Scientist: The target is a DUF6669 family protein from Eubacteriales: MIVKELYKTSGQLSAGYQGHIAYSFFLPKSVEALDISFEFDKREPLKNLEELKKQGMRAVLCNMPDLEMDESMEQRFLKMPKSEINVSVFHNGACLGSAHRNLLLKEIHISPEGSSEGFLLWRLQGGNLRIVLHVLNVLNDDTNYSLTVKGEGHDL

The starting minibinder is: MNFSQEDVLALRMLQAIIDFMEEKLDKKDGDDDDKKKAEEMLEQLDKLYNKIYRKIQKEYSDFVDDDFMFFFW

Backbone model:
């Protein structure tokens, strides 16, 4: 079983960005399993916690203006804001699944014998691979990410 | 994008409030009126949480066009 890098990319996101970023490339028929690594460097907010609290509270209070927040509830919130980027994988238009845990490093394995949590068992057999970064929020300027895709196979 | 950063932060805020209120309801204390008010508020919080969650979830469902789309918090 030989391992080969198939694709590698990186980018930088600004605070407040939301969107979907797609990467597509050809998958050789000789690839039998995938190892995908996605990593970003700034999950916890480095500043502006009071502004983040204000933003979250505004939507809540607009819908529930009589809600009274005590200090204990507010302290719980200050620990929860995080940048969040999810990853989905597609082969020939079929969604294979999504990495749903909010980790700085997401490692995804896909094969017919075993796949990571959130992903189908799948036989690849060439075609188009599409990886989508679903950026829910970014709390820090200069947030860097990288995406690496490796293939496993006997005839790479 | 059909949701904003404010929506994501509100969802996190609501989760914190819901967790706190559920912990308070698990304790033996208060009279029946206090428990009823807390349960009514928790129901409103759950409804708002689900409203915002579905707004975010729909963005991903529309994007991937697949029954396997999951969104986790």
């Amino acid at each position: 079983m030989i391992v080969k890098e198939l694709y590698k990319t990186s980018g930088q996101l600004s605070a407040g960005y939301q969107g979907h970023i797609a990467y597509s490339f050809f998958l050789p028929k000789s690839v039998e399993a995938l190892d995908i690594s996605f990593e970003f460097d700034k999950r916890e907010p480095l500043k502006n916690l009071e502004e983040l609290k204000k933003q979250g509270m505004r939507a809540v209070l607009c819908n529930m203006p009589d809600l009274e927040m005590d200090e204990s509830m507010e302290q719980r919130f200050l620990k929860m804001p995080k940048s969040e980027i999810n990853v989905s994988v597609f082969h020939n238009g079929a969604c294979l699944g999504s990495a749903h845990r909010n980790l700085l490093l997401k490692e995804i394995h896909i094969s017919p014998e075993g796949s990571s949590e959130g992903f189908l068992l799948w036989r690849l057999q060439g075609g188009n691979l599409r990886i989508v970064l679903h950026v829910l929020n970014v709390l820090n300027d200069d947030t860097n990410y990288s995406l690496t895709v490796k293939g496993e196979g006997h005839d790479l | 994008m059909n949701f904003s950063q404010e929506d994501v932060l509100a969802l996190r805020m609501l989760q914190a409030i819901i967790d706190f209120m559920e912990e308070k309801l698990d304790k033996k204390d208060g009279d029946d009126d206090d428990k009823k008010k807390a349960e009514e508020m928790l129901e409103q919080l759950d409804k708002l949480y689900n409203k915002i969650y579905r707004k975010i979830q729909k963005e991903y469902s529309d994007f991937v066009d697949d029954d396997f789309m999951f969104f986790f918090w």

Colleague: Nothing here is measured; every structure and every effect on binding is a model's prediction.

Scientist: Binder Glu6 forms a salt bridge with target Arg58, and binder Arg12 with target Glu84. If E6F and R12K were the only changes, would predicted binding stay the same?

Colleague: No, it would fall sharply, with no reliable placement on the target. Lysine keeps its position's positive charge, whereas phenylalanine cannot pair with Arg58, making E6F the likelier culprit.

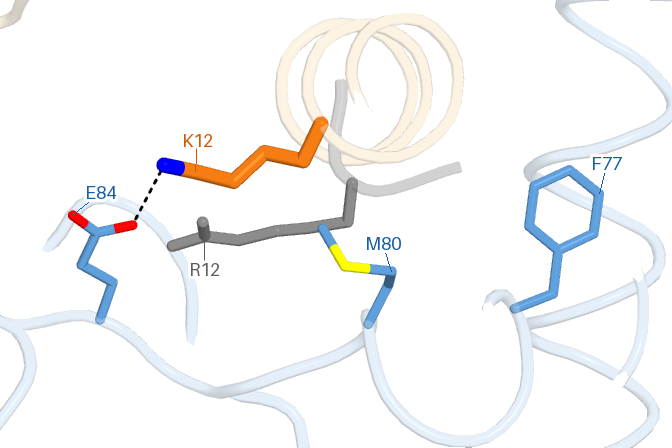
R12K near target Phe77, Met80 and Glu84, with the old side chain gray, the new orange and target residues blue. Throughout, dashed lines are the polar contacts of just the one model drawn; a bond that most other predictions lack is treated as absent in the text.

Scientist: Binder Met1 lies against target Gln18 to His20, Gln5 hydrogen-bonds to target Gln55, and Val64 grazes target Phe90. Would M1F, Q5Y and V64I bind weaker or stronger?

Colleague: Weaker, the model predicts. Phe1 keeps the same neighbors and Ile64 settles against Phe90. Tyr5 reaches target Gln18, Asn137 and Leu139 but gives up the Gln55 bond, possibly a poor trade.

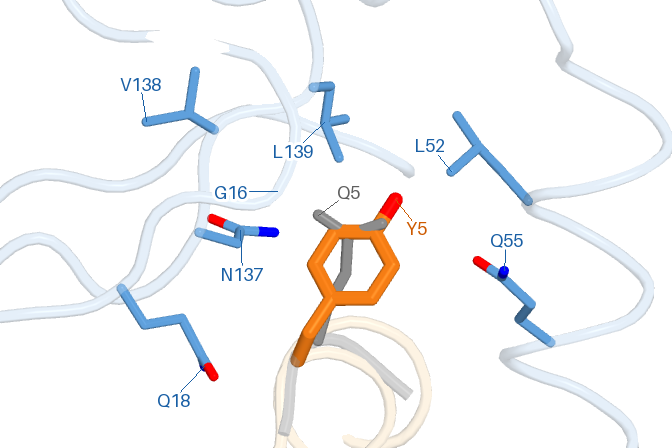
Q5Y with target Gln18, Gln55, Asn137 and Leu139.

Scientist: Binder Phe20 covers target Asp70, Ser72, Met73 and Arg76, Leu45 meets target Met64, and Phe71 target Leu136. Suppose F20Y, L45M and F71E were present. Would it be a poorer binder?

Colleague: No, it is predicted to be about as good. Tyr20's hydroxyl bonds to Asp70, Met45 also reaches target Leu67, and Glu71 moves to target His100. These sites may be tolerant, or the effects may cancel.

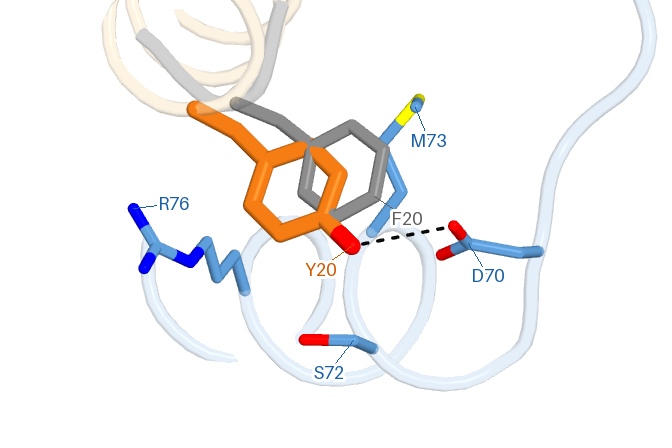
F20Y with target Asp70, Ser72, Met73 and Arg76.

Scientist: Binder Phe3 rests on target Leu136, and Leu48 on target Val60, Asn63 and Met64. Is binding enhanced by F3Q with L48H?

Colleague: No, predicted binding is greatly diminished, and no dependable complex emerges. Both mutations make hydrophobic contacts more polar, but I cannot separate their effects.

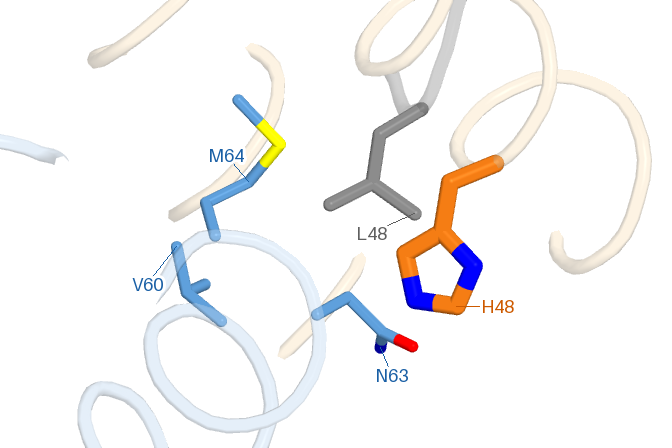
L48H with target Val60, Asn63 and Met64.

Scientist: Binder Glu6 pairs with target Arg58, while Lys51 only brushes target Asn63. With just E6M and K51R, would binding stay level?

Colleague: No, it is expected to drop steeply, leaving the binder's position uncertain. K51R conserves charge at the edge, so suspicion again falls on removing Glu6's negative charge.

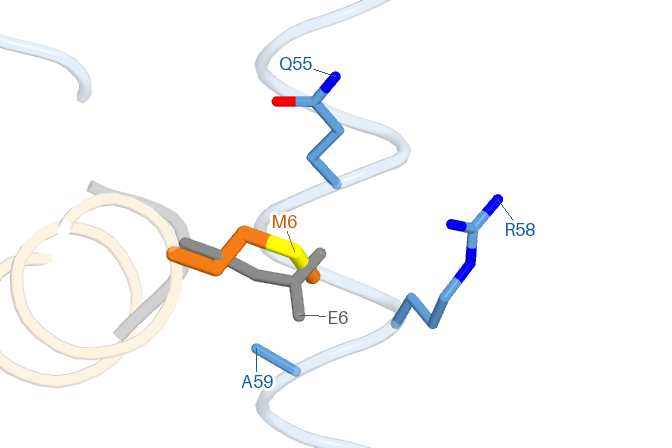
E6M with target Gln55, Arg58 and Ala59.

Scientist: Binder Arg12 touches target Met80 and Glu84, Ala16 sits against target Arg76, and Glu59 hydrogen-bonds to target His20. Weaker or stronger with R12N, A16L and E59K?

Colleague: Much weaker, by prediction, with no trustworthy arrangement. Asparagine is short and uncharged, leucine may crowd alanine's space, and lysine reverses the charge beside His20. Any could be responsible.

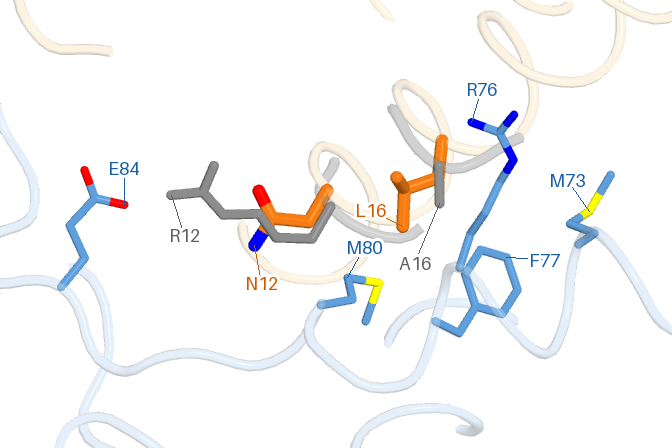
A16L and R12N with target Arg76, Phe77, Met80 and Glu84.

Scientist: Binder Ala10 skims target Gly56, Ala59 and Val60, Met13 nestles among target Met57, Val60 and Phe77, and Phe70 has no lasting partner. Suppose we have A10G, M13E and F70M. A poorer binder?

Colleague: Yes, far poorer in the model, which cannot place it convincingly. Burying Glu13's charge among hydrophobic side chains is the most plausible cause.

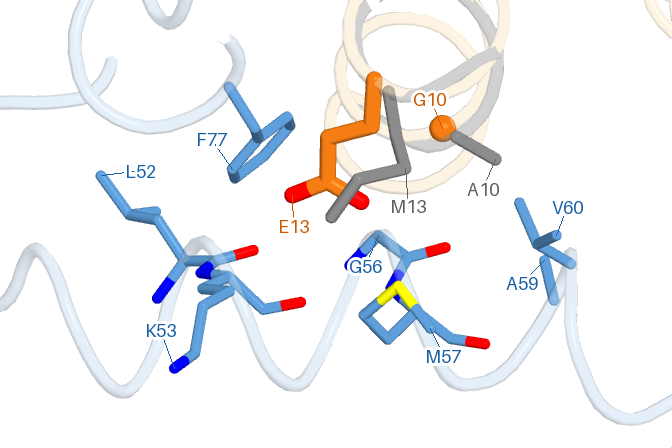
M13E and A10G, overlaid on the earlier pose, with target Gly56, Met57, Val60 and Phe77.

Scientist: Binder Phe3 contacts target Leu136, Ser4 makes a backbone hydrogen bond with target Gln18, and Leu48 lies by target Val60 and Met64. Do F3K, S4A and L48N enhance binding?

Colleague: No, predicted binding is much diminished, again without a credible complex. Lysine seems a poor partner for Leu136, though position 3 has again changed together with 48, so blame is unclear.

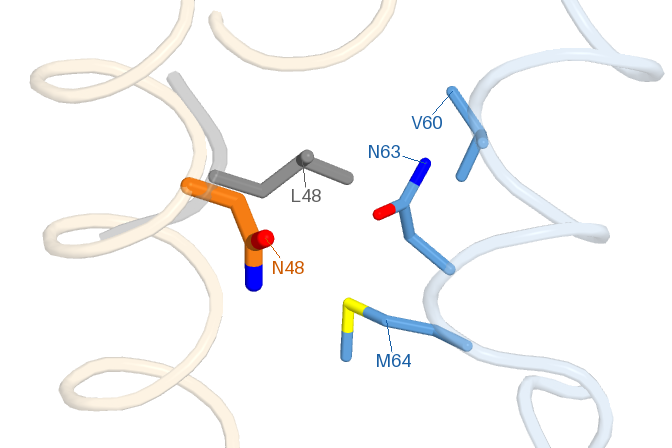
L48N, overlaid on the earlier pose, with target Val60, Asn63 and Met64.

Scientist: Binder Ile17 touches target Met69 and Met73, beside Phe20 on target Ser72, Met73 and Arg76. If only I17M and F20L differed, would binding hold?

Colleague: Yes, it is predicted to stay about the same. Met17 shifts to target Met57 and Leu67. Leu20 lets go of target Asp70, which pairs with binder Lys24. Hydrophobic character seems to matter more here than exact shape.

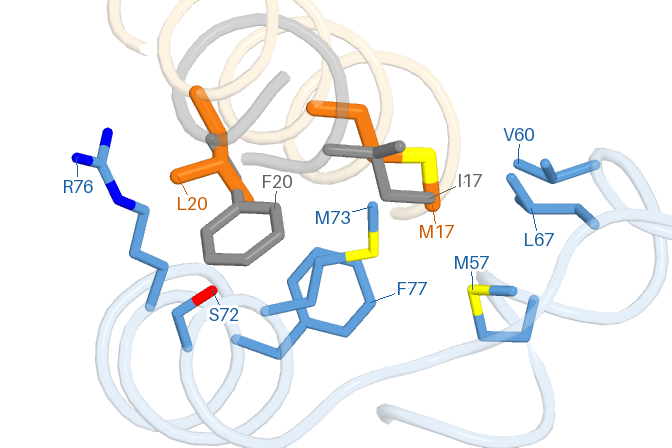
F20L and I17M with target Met57, Leu67, Met73 and Arg76.

Scientist: Binder Ala10 is just within reach of target Gly56, Ala59 and Val60, as Asp19 is of target Arg76. Would A10G with D19E bind weaker or stronger?

Colleague: Much stronger, the model says, and this design replaces the start as the incumbent. Glu19 forms a salt bridge with Arg76, presumably through its longer reach. Gly10 still makes little contact, while binder Arg12 gains target Phe77 and a hydrogen bond to target Met80's backbone. Neither mutation is isolated, so neither gets sole credit.

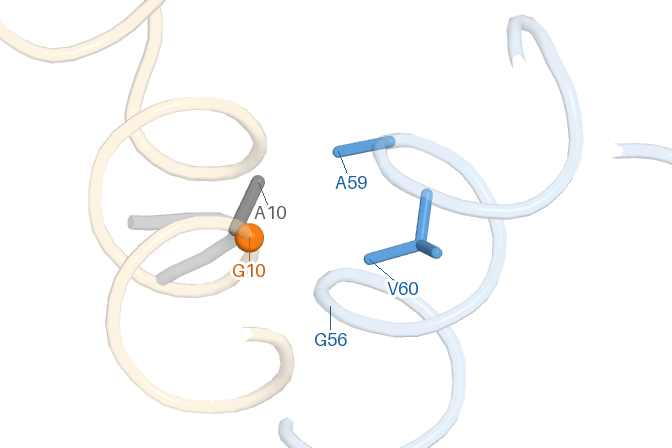
A10G with target Gly56, Ala59 and Val60.

Scientist: In the incumbent, Ser4 grazes target Gln18, and Met13 spans target Lys53, Gly56, Met57, Val60 and Phe77. Suppose we add S4T and M13I. Would it be poorer?

Colleague: Yes, far poorer, as predicted. Thr4 stays marginal, Ile13 loses Lys53 and Val60, and binder Arg12 loses Phe77 and its bond to Met80. The shorter, branched isoleucine may fit badly with these particular neighbors.

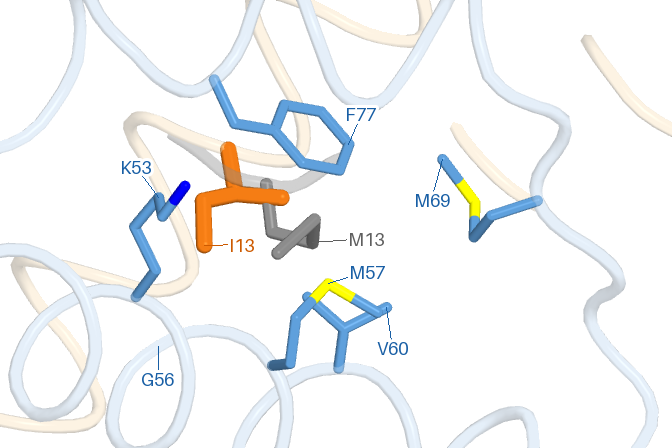
M13I with target Lys53, Met57, Val60 and Phe77.

Scientist: Binder Phe3 meets target Leu136, Ile17 target Met69 and Met73, and Phe63 target His20 and His134. Is binding enhanced by F3V, I17N and F63M?

Colleague: No, predicted binding is greatly diminished, and the binder shifts. Val3 leaves Leu136 for a backbone bond with target Gln18, and Met63 loses His134. Asn17 hydrogen-bonds to Met73's backbone and target Arg76, but those bonds apparently cannot replace the lost packing.

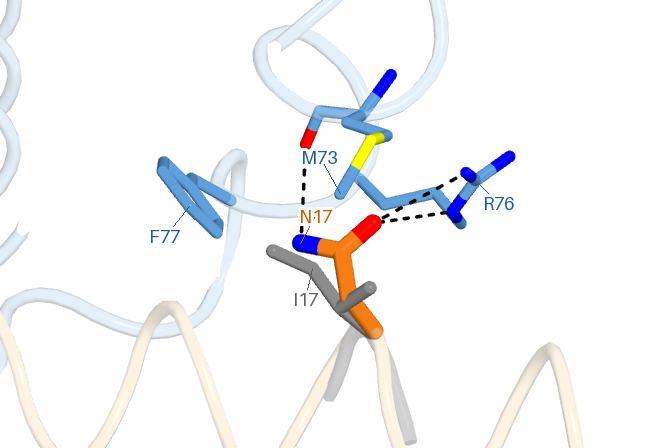
I17N with target Met73, Arg76 and Phe77, the old binder overlaid on the new pose.

Scientist: Binder Glu6 bridges to target Arg58, Val8 touches target Asn137, and Lys51 is near target Asn63. If E6F, V8Q and K51E were the only differences, would binding be unchanged?

Colleague: No, it is expected to fall heavily, with no well-defined complex. The missing Arg58 salt bridge is a recurring suspect, though the other mutations may contribute.

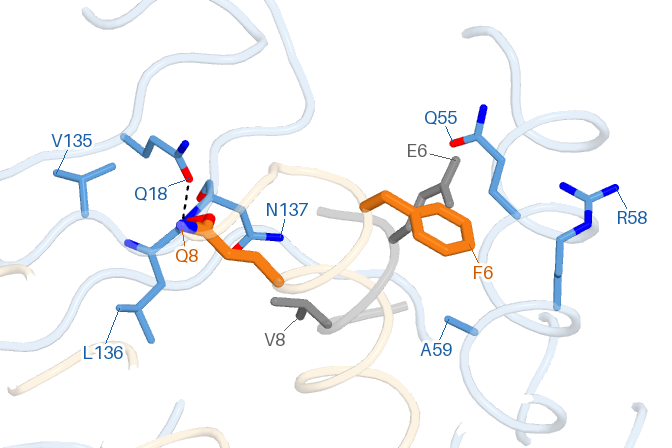
E6F and V8Q with target Gln55, Arg58, Leu136 and Asn137.

Scientist: Besides Glu6 on target Arg58, the binder has Phe63 on target His20 and His134, and Phe71 by target Glu84, His100 and Arg101. Weaker or stronger with E6M, F63E and F71Q?

Colleague: Much weaker, in the prediction. Met6 touches Arg58 without pairing charges, and Gln71 keeps only His100. Glu63 trades the histidines for a salt bridge with target Arg130, which seemingly cannot offset the losses.

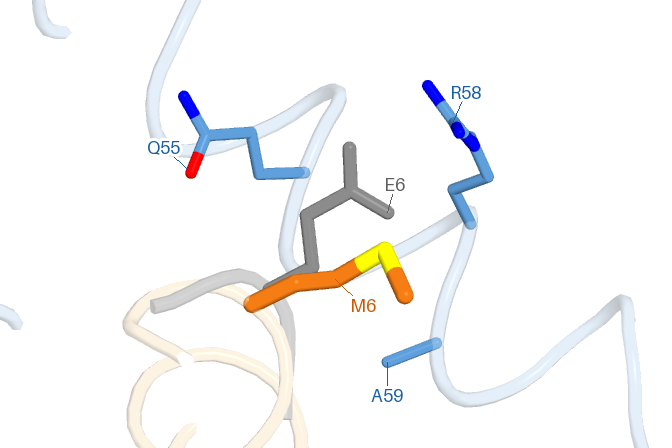
E6M with target Gln55, Arg58 and Ala59.

Scientist: Binder Arg12 lies on target Phe77 and Met80, Met13 fills the patch around target Met57 and Val60, and Leu45 touches target Met64. Suppose R12K, M13I and L45A were present. A poorer binder?

Colleague: No, a better one is predicted, and it becomes the incumbent. Lys12 retains Phe77 and Met80, while Ile13 now keeps Val60 and adds target Met69. Ala45 withdraws from Met64, and binder Ile17 and Met41 reach target Leu67. R12K and M13I each appeared in a failed design, so context seems decisive; perhaps smaller neighbors let isoleucine settle.

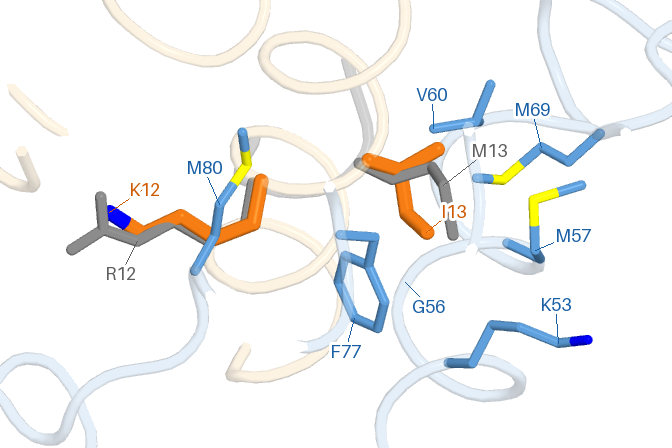
M13I and R12K with target Met57, Val60, Met69, Phe77 and Met80.

Scientist: Binder Ser4 brushes target Gln18, Lys24 has no steady partner, and Leu48 contacts target Val60, Asn63 and Met64. Do S4T, K24R and L48E enhance binding?

Colleague: No, predicted binding is essentially unaltered. Thr4 and Arg24 stay peripheral. Glu48 loses Val60 but keeps Met64 and hydrogen-bonds to Asn63. This position can evidently be polar, which hints that losing Phe3 mattered more in the L48H and L48N designs.

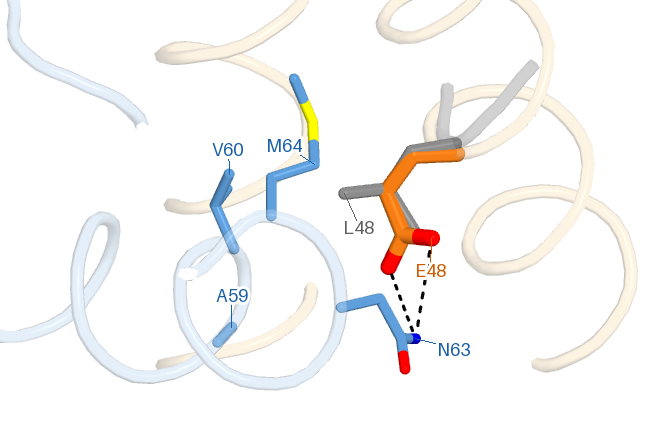
L48E with target Val60, Asn63 and Met64.

Scientist: Binder Phe20 rests on target Ser72, Met73 and Arg76, while Tyr49 has no consistent contact. With only F20V and Y49W, would binding remain the same?

Colleague: Yes, roughly, according to the model. Val20 keeps those partners and Trp49 stays off the target, so position 20 appears not to need a ring.

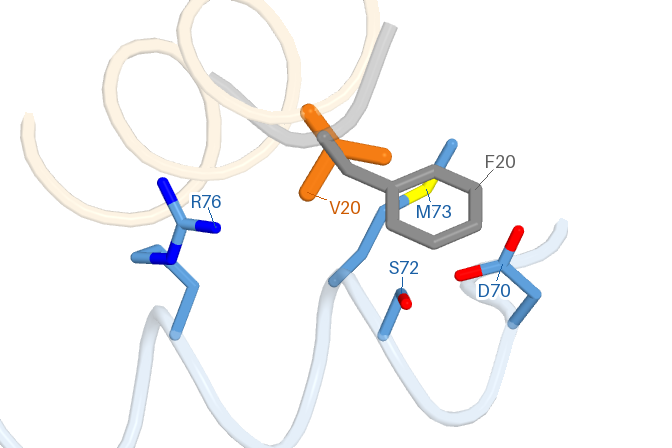
F20V with target Ser72, Met73 and Arg76.

Scientist: Which design comes out best?

Colleague: The incumbent, carrying A10G, R12K, M13I, D19E and L45A, is predicted to bind far better than the start: MNFSQEDVLGLKILQAIIEFMEEKLDKKDGDDDDKKKAEEMLEQADKLYNKIYRKIQKEYSDFVDDDFMFFFW

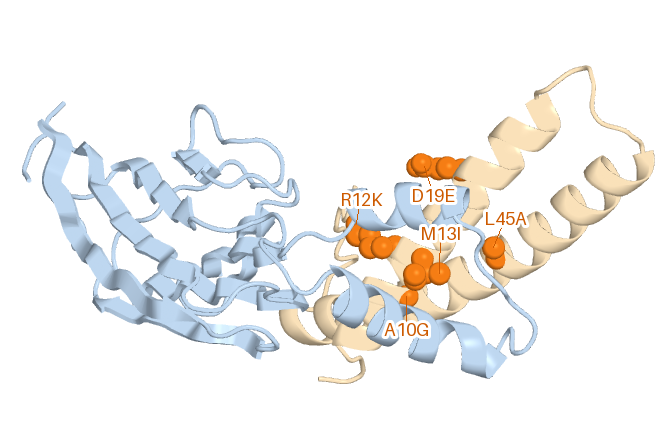
The final complex, with the target pale blue, the binder pale orange and changed side chains as orange spheres.

Scientist: What does this target want from a binder?

Colleague: The predictions favor hydrophobic side chains along the binder's first helix, at 9, 13 and 17. Position 13 faces target Met57, Val60 and Phe77 and takes methionine or, with suitable neighbors, isoleucine. Position 12 suits arginine or lysine lying along target Met80, and small Ala16 fits beside it.

Acidic residues flank that core: Glu6 pairs with target Arg58, and Glu23 with target Arg76. Glu19 arrived with the large predicted gain, although its salt bridge is not evident in the final model. Aromatic Phe3, Tyr60 and Phe63 cover the target's strands around His20, His134 and Leu136. Positions 20, 45 and 48 look more forgiving.

The predictions argue against replacing Glu6, Phe3 or Phe63, burying a charge at 13, or making 17 polar. Each of those came with other mutations, so the individual blame remains an inference.